Side-chain replacements in a minibinder against a GntR family regulator

The target was a GntR family transcriptional regulator from Dietzia psychralcaliphila. Its modelled binding site lay mainly on helices, bordered by loops and strands, and mixed small uncharged residues with exposed basic ones. All structures and effects below were computed, and none was confirmed by experiment.

Target sequence: MSLAVDPASAEPPFRQLKGQIVEGVKRGALTPGTRLPAVRKLAEEVGVSTATAAKVYRELEESGVLEGRGRSGTFVSAADLPGSVLARAAEEFAERAAGSGFGAEEAVAAVRNAFGNLG

Starting minibinder, 88 residues: SKEEMKEALEKLLRFANGDDDNLWFDPEMVLLAFKGAFENKDFKLSDEERERVKKLFIESYKGFQKDGAVTPEAKKEFDYYYEKIKKQ

The predicted pose of the binder on its target:
Amino acid sequence: MSLAVDPASAEPPFRQLKGQIVEGVKRGALTPGTRLPAVRKLAEEVGVSTATAAKVYRELEESGVLEGRGRSGTFVSAADLPGSVLARAAEEFAERAAGSGFGAEEAVAAVRNAFGNLG
Amino acid sequence: SKEEMKEALEKLLRFANGDDDNLWFDPEMVLLAFKGAFENKDFKLSDEERERVKKLFIESYKGFQKDGAVTPEAKKEFDYYYEKIKKQ
């Protein structure tokens, strides 16, 4: 892992770390599916607080750059960010629907109805 | 909401306990967890759990500020609660 915060930079460590991950993904140095360190390990390696590392990961997951896989870890998101956003939303919905006792056909119908109500 | 507060509290306690090193959080979650532990009596927490949340709050507050990871608005709320902790 080549992530590092420059203490002499005018840019705050939070922005530096976030920017380096984004640039690594854009340049292909961090390829889709690459596993990143856990929050505490990242913080230790880079020299930021654990809270800051946790926030960086949360914001990058929200923007689709990183993907959390629970206890399996933190990963660079798969290619095609628009498709990744949709797939993630579908997984979350499917988990909730299944947890409530609904099957796939019922879930699909509910989604179709939701689109009909957007107009 | 009370559900969001409970979720934040449970998540931050798992992180503080070392139960899951892949939990992510931000300043808003830290504030919600603190409020859940110290301002909402509906949640049953041990003294040890409350101390862990307080410690995480303090460490996070200092870390976010050091690293430039907190907005001015969130900082005001952190300052408010940090001053309360100091008076105890």
């Amino acid at each position: 892992m080549s992530l590092a915060v420059d203490p002499a930079s005018a840019e705050p460590p939070f922005r530096q770390l976030k920017g380096q991950i984004v640039e690594g993904v854009k340049r292909g140095a961090l390829t889709p599916g690459t596993r990143l360190p856990a929050v505490r390990k990242l913080a230790e390696e880079v020299g930021v607080s654990t809270a800051t590392a946790a926030k960086v990961y949360r914001e990058l997951e929200e923007s689709g750059v990183l993907e959390g896989r629970g206890r399996s870890g933190t990963f660079v998101s798969a290619a095609d960010l628009p498709g990744s956003v949709l797939a993630r939303a579908a997984e979350e919905f499917a988990e909730r629907a299944a947890g409530s006792g609904f099957g796939a056909e019922e879930a699909v119908a509910a989604v179709r109805n939701a689109f009909g109500n957007l107009g | 909401s009370k559900e969001e507060m409970k979720e934040a509290l449970e998540k931050l306690l798992r992180f503080a306990n070392g139960d899951d090193d892949n939990l992510w959080f931000d300043p808003e979650m830290v504030l919600l967890a603190f409020k859940g532990a110290f301002e909402n009596k509906d949640f049953k927490l041990s003294d040890e759990e409350r101390e862990r949340v307080k410690k995480l709050f303090i460490e996070s507050y200092k870390g976010f500020q050091k690293d430039g990871a907190v907005t001015p608005e969130a900082k005001k709320e952190f300052d408010y609660y940090y001053e309360k902790i100091k008076k105890q």

At the start, the binder loop from D19 to D26 ran past target R71, V39 and R40 to the helix bearing A54, K55 and R58. Binder F64 and D67 in the third helix, with A69 just beyond, covered the area around target F14, S49 and T52. Each variant was made from and compared with the best design so far, called the template.

The binder was altered by D21->Q and D67->E, and its predicted grip on the target was greatly loosened. In the template, binder D21 formed a salt bridge with target R40, while D67 hydrogen-bonded to target S49, T52 and the backbone of F14. The variant could not be placed reliably on the target. Losing the first charge or lengthening the closely fitted second side chain could each have been responsible.

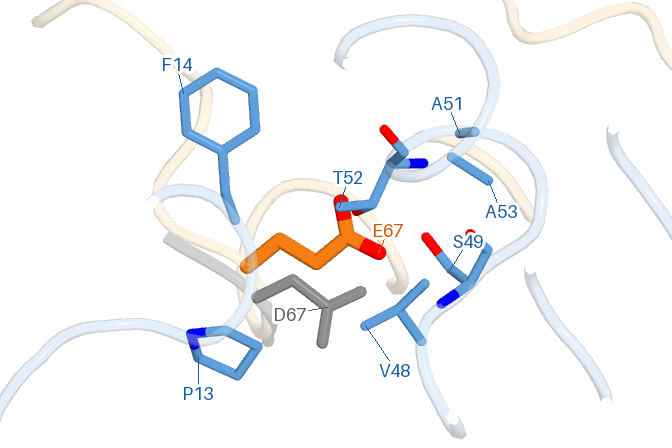
Binder D67->E laid onto the template's pose near target F14, S49 and T52, with the old side chain gray, the new one orange and target residues blue. The close-ups each come from a single predicted structure, whose polar contacts are dashed; some don't hold up in repeat predictions, and the text doesn't count them.

The F64->V variant was predicted to leave the binder less able to bind. From the third helix, F64 had rested against target A51, T52 and K55, whereas valine made no lasting contact. The short side chain probably could not span the gap, and phenylalanine stayed.

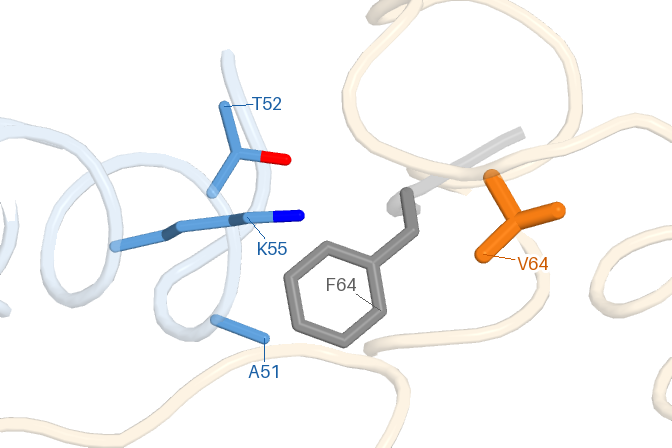
Binder F64->V beside target A51, T52 and K55.

The binder bearing N40->D and V70->W was modelled to engage the target more tightly than the template did, and took its place. Both positions lay in loops. Binder residue 40 had no stable contact in either form, and residue 70 only grazed target K55, so their contacts did not explain the gain. Elsewhere, binder D20 took over from D21 the salt bridge to target R40.

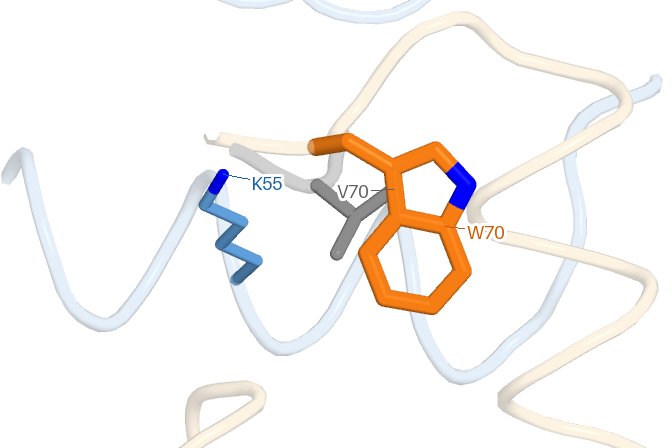
Binder V70->W beside target K55.

With D20->N and M29->Q, the binder's computed grip became much looser. Binder D20 had lain against target V39 and R40, holding R40 by a salt bridge and a hydrogen bond to its backbone, and neutral asparagine kept none of this. In the second helix, glutamine only brushed target R58, where methionine had packed. The two losses could not be weighed separately.

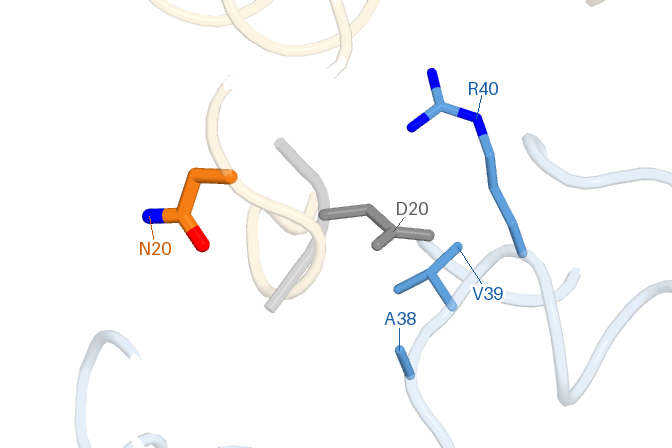
Binder D20->N beside target A38, V39 and R40.

The variant combining D20->N with N22->Y was expected to be less able to bind. Asparagine again gave up the hold on target R40, and the tyrosine in the same loop leaned on target R71 instead of G68 and G70. The repeated loss suggested that the charge of D20 mattered in this template, although D20->N was never tried alone.

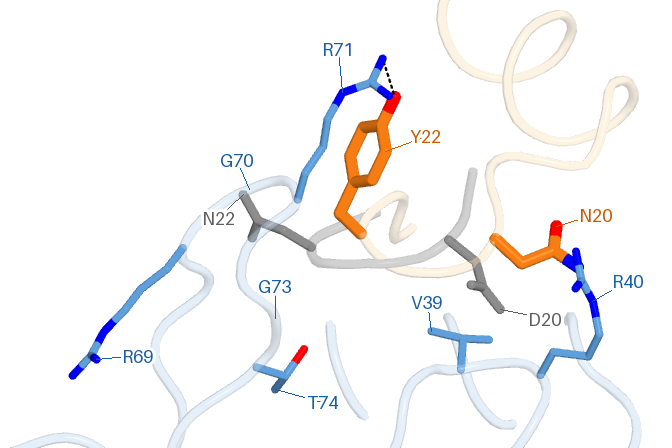
Binder N22->Y and D20->N near target V39, R40, G70 and R71.

The binder bearing D20->R alone was predicted to engage the target far less tightly than the template did. No dependable bound arrangement emerged. The replacement put a positive charge where an acid had paired with target R40, plausibly turning attraction into repulsion.

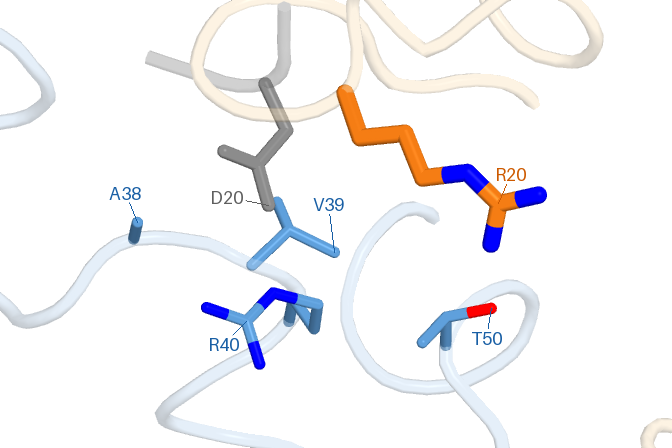
Binder D20->R near target A38, V39, R40 and T50.

The replacements F64->Y and W70->F tightened the modelled grip, and both entered the template. Binder Y64 kept an aromatic ring against target A51 and K55 and also reached T52, a contact that F64 had lost in the preceding template. F70, like the tryptophan, only skimmed K55. The salt bridge to target R40 passed back from binder D20 to D21, and binder W24 gained a hydrogen bond to target T74. The gain could not be assigned to either replacement alone.

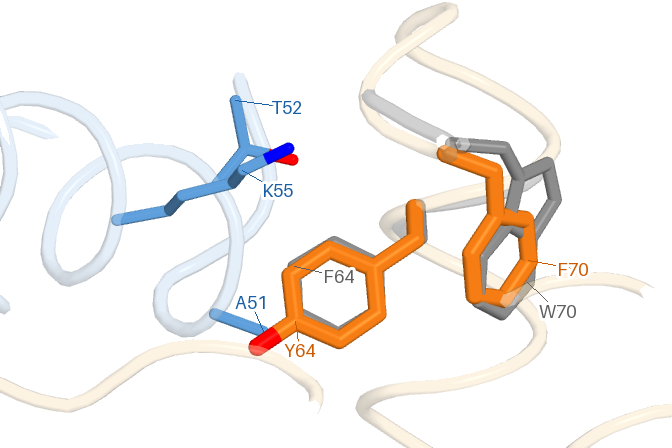
Binder F64->Y and W70->F beside target A51, T52 and K55.

The F25->W and Y64->R variant was computed to leave the binder far less able to bind. Loop residue F25 had covered target A51 and A54 and shared a backbone hydrogen bond with K55, but tryptophan retained only A54. Binder R64 still touched A51 but brought a positive charge close to target K55. Excess bulk over the alanines and repulsion from the lysine were both plausible causes.

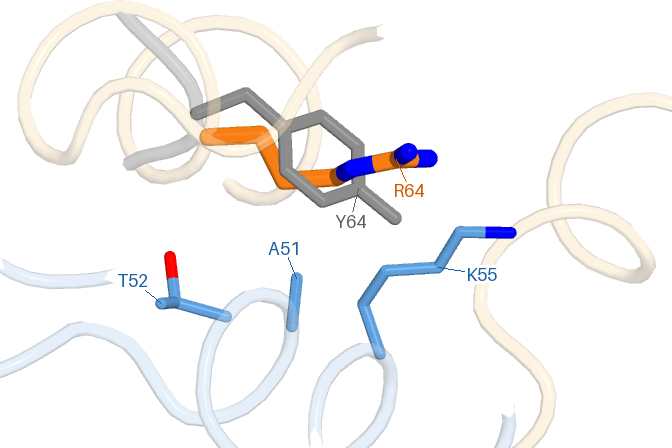
Binder Y64->R beside target A51, T52 and K55.

Carrying D21->E and F25->D, the binder was expected to engage the target much less tightly than the template did. Glutamate kept the charge of D21 yet lost its bonds to target V39 and R40, resting on A38 instead, which suggested that length mattered as well. Aspartate at binder position 25 scarcely reached target A54 and R58, and a small charged group was probably a poor cover for the nonpolar alanine patch.

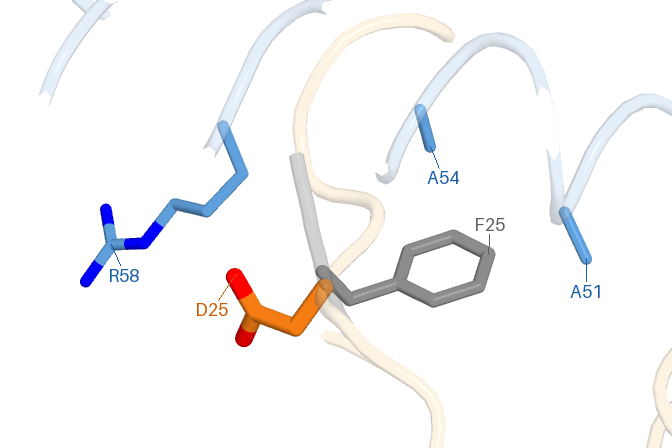
Binder F25->D near target A51, A54 and R58.

The binder was altered by D26->E and A69->S, which sharply loosened its predicted grip. Binder D26 had formed a salt bridge with target R58, while A69 sat against target F14 and hydrogen-bonded through its backbone to K55. The variant's placement was too uncertain to show whether the longer acid or the more polar serine was the cause.

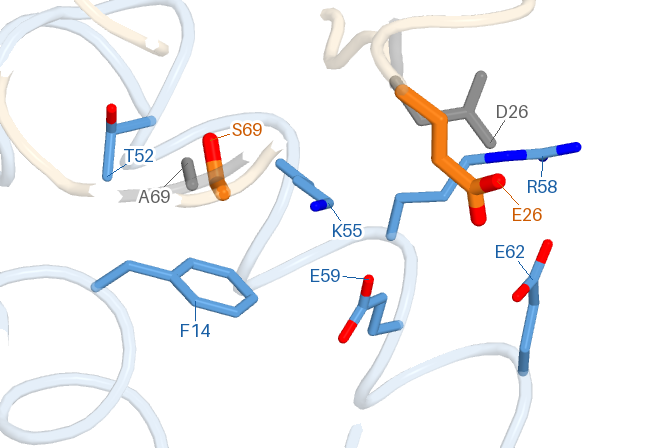
Binder A69->S and D26->E laid onto the template's pose near target F14, K55, R58 and E62.

The D20->Y and P27->E variant was predicted to be about as able to bind as the template, which was retained. At the start of the second helix, E27 kept proline's contact with target K55 and added a salt bridge, but hydrogen bonds to target V39 and T74 were lost elsewhere. Binder Y20 found no lasting partner. D20 had probably become easier to replace now that D21 held target R40, though opposing effects could also have cancelled.

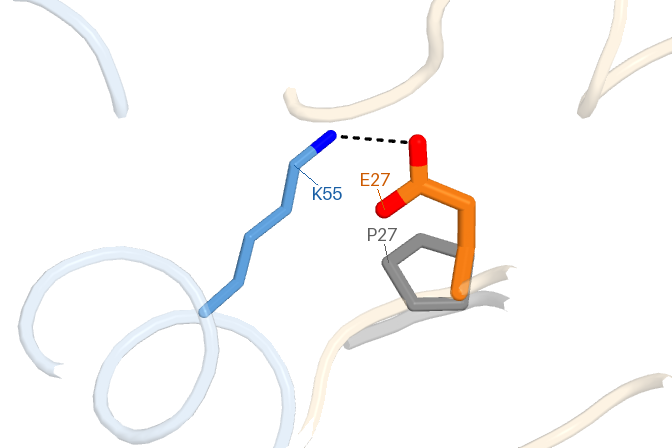
Binder P27->E beside target K55.

The binder bearing P27->H and A69->F was modelled to engage the target less tightly than the template did. Histidine hydrogen-bonded to target K55, where proline had packed. F69 lay against target F14 and K55 but lacked alanine's backbone hydrogen bond to the lysine. The larger side chains may have unsettled the fit, since the salt bridge to target R40 also moved from binder D21 to D20.

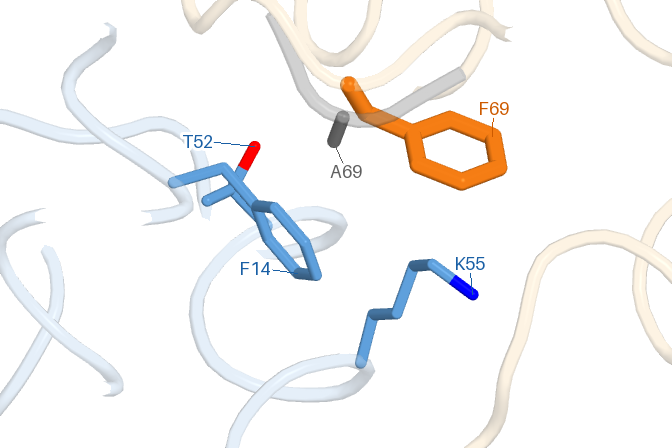
Binder A69->F beside target F14, T52 and K55.

After F15->Y and A69->S, the computed grip was far looser, and the binder shifted on the target. In the first helix, residue 15 kept its contact with target R40 but traded V39 for T50. Serine left target F14, and binder W24 came away from target Y57 and E61. Both variants containing A69->S had thus fared badly, hinting that a hydroxyl suited the F14 ring poorly, though neither isolated it.

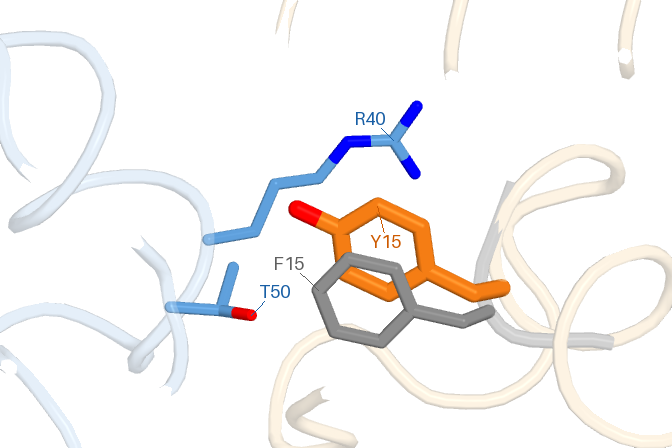
Binder F15->Y near target R40 and T50, with the old binder laid onto the new pose.

The D67->Y and A69->T variant was expected to leave the binder far less able to bind, and it yielded no trustworthy complex. A bulky tyrosine was unlikely to reproduce the hydrogen bonds from aspartate to target S49 and T52, and branched threonine may have crowded target F14. Both explanations rested on the template's contacts alone.

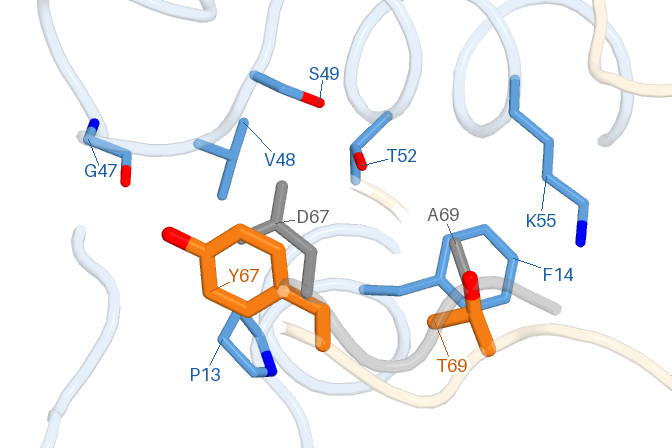
Binder D67->Y and A69->T laid onto the template's pose near target P13, F14, S49 and T52.

With N22->S and D26->P, the binder was predicted to engage the target much less tightly than the template did. Its position was again unresolved. Binder N22 had rested on target G73, which serine might not reach. Proline removed the acid that paired with target R58, and its ring may also have forced the loop backbone out of shape.

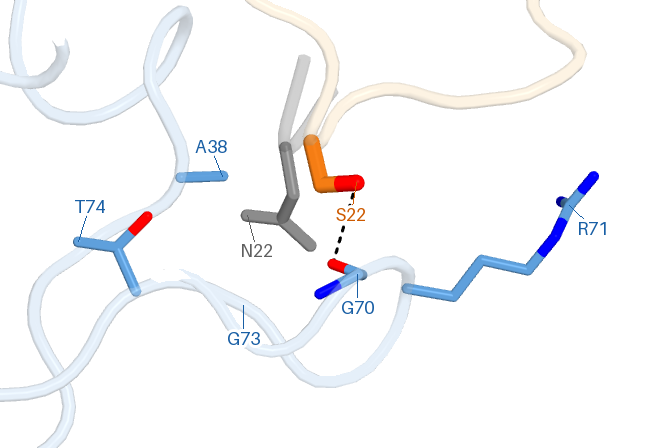
Binder N22->S near target G70, R71, G73 and T74.

The binder was altered by W24->M, which tightened its predicted grip and made it the template. In the binder loop, methionine kept the packing against target Y57, R58, E61 and T74, while giving up target E67, G68 and the hydrogen bond to T74. Binder D21 gained contact with target A38. Binder M29 no longer touched target R58, and binder K11 no longer held a like charge near it. A flexible side chain may have settled better here than the rigid ring, although the contacts did not establish this.

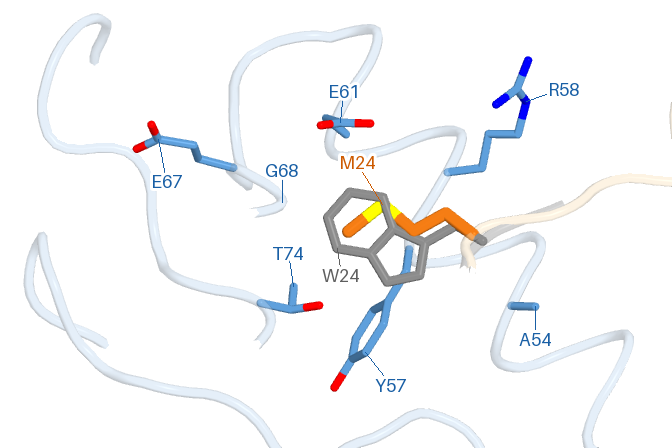
Binder W24->M among target Y57, R58, E61, G68 and T74.

The best design overall carried W24->M, N40->D, F64->Y and V70->F, the last by way of tryptophan. It was predicted to bind far better than the starting design, and its interface was modelled with confidence.

Final sequence: SKEEMKEALEKLLRFANGDDDNLMFDPEMVLLAFKGAFEDKDFKLSDEERERVKKLFIESYKGYQKDGAFTPEAKKEFDYYYEKIKKQ

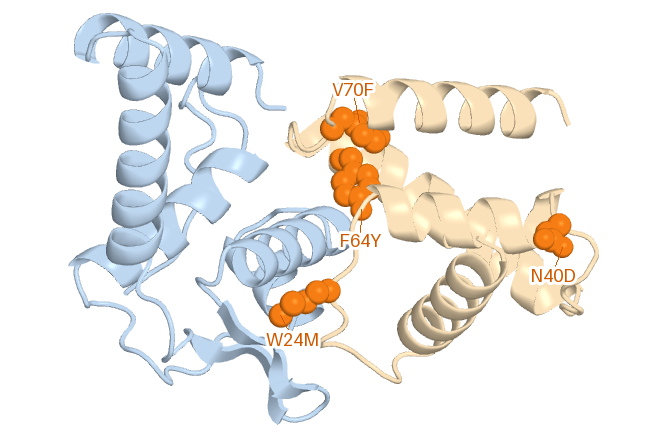
The whole final complex, with the target pale blue, the binder pale orange and the side chains that differ from the start as orange spheres.

The predictions favored a binder with short acids at three places: D21 against target R40, D26 against target R58, and D67 hydrogen-bonded to target S49 and T52. In one template, D20 served R40 instead. Between these polar anchors they favored uncharged packing, with flexible M24 against target Y57, R58 and E61, F25 over target A51 and A54, an aromatic ring at 64 reaching target A51, T52 and K55, and small A69 against target F14. Single replacements supported methionine over tryptophan at 24 and phenylalanine over valine at 64, while most other preferences were inferred from pairs. Binder positions 40 and 70 changed along the way but made little or no contact.

The predictions disfavored positive charges facing target R40 or K55, loss of whichever acid held R40, a short side chain at binder position 64, and larger or more polar residues at 25 and 69. Even glutamate in place of an anchoring aspartate appeared only in variants with much weaker predicted binding, so this site seemed to ask for a matching length as well as a matching charge.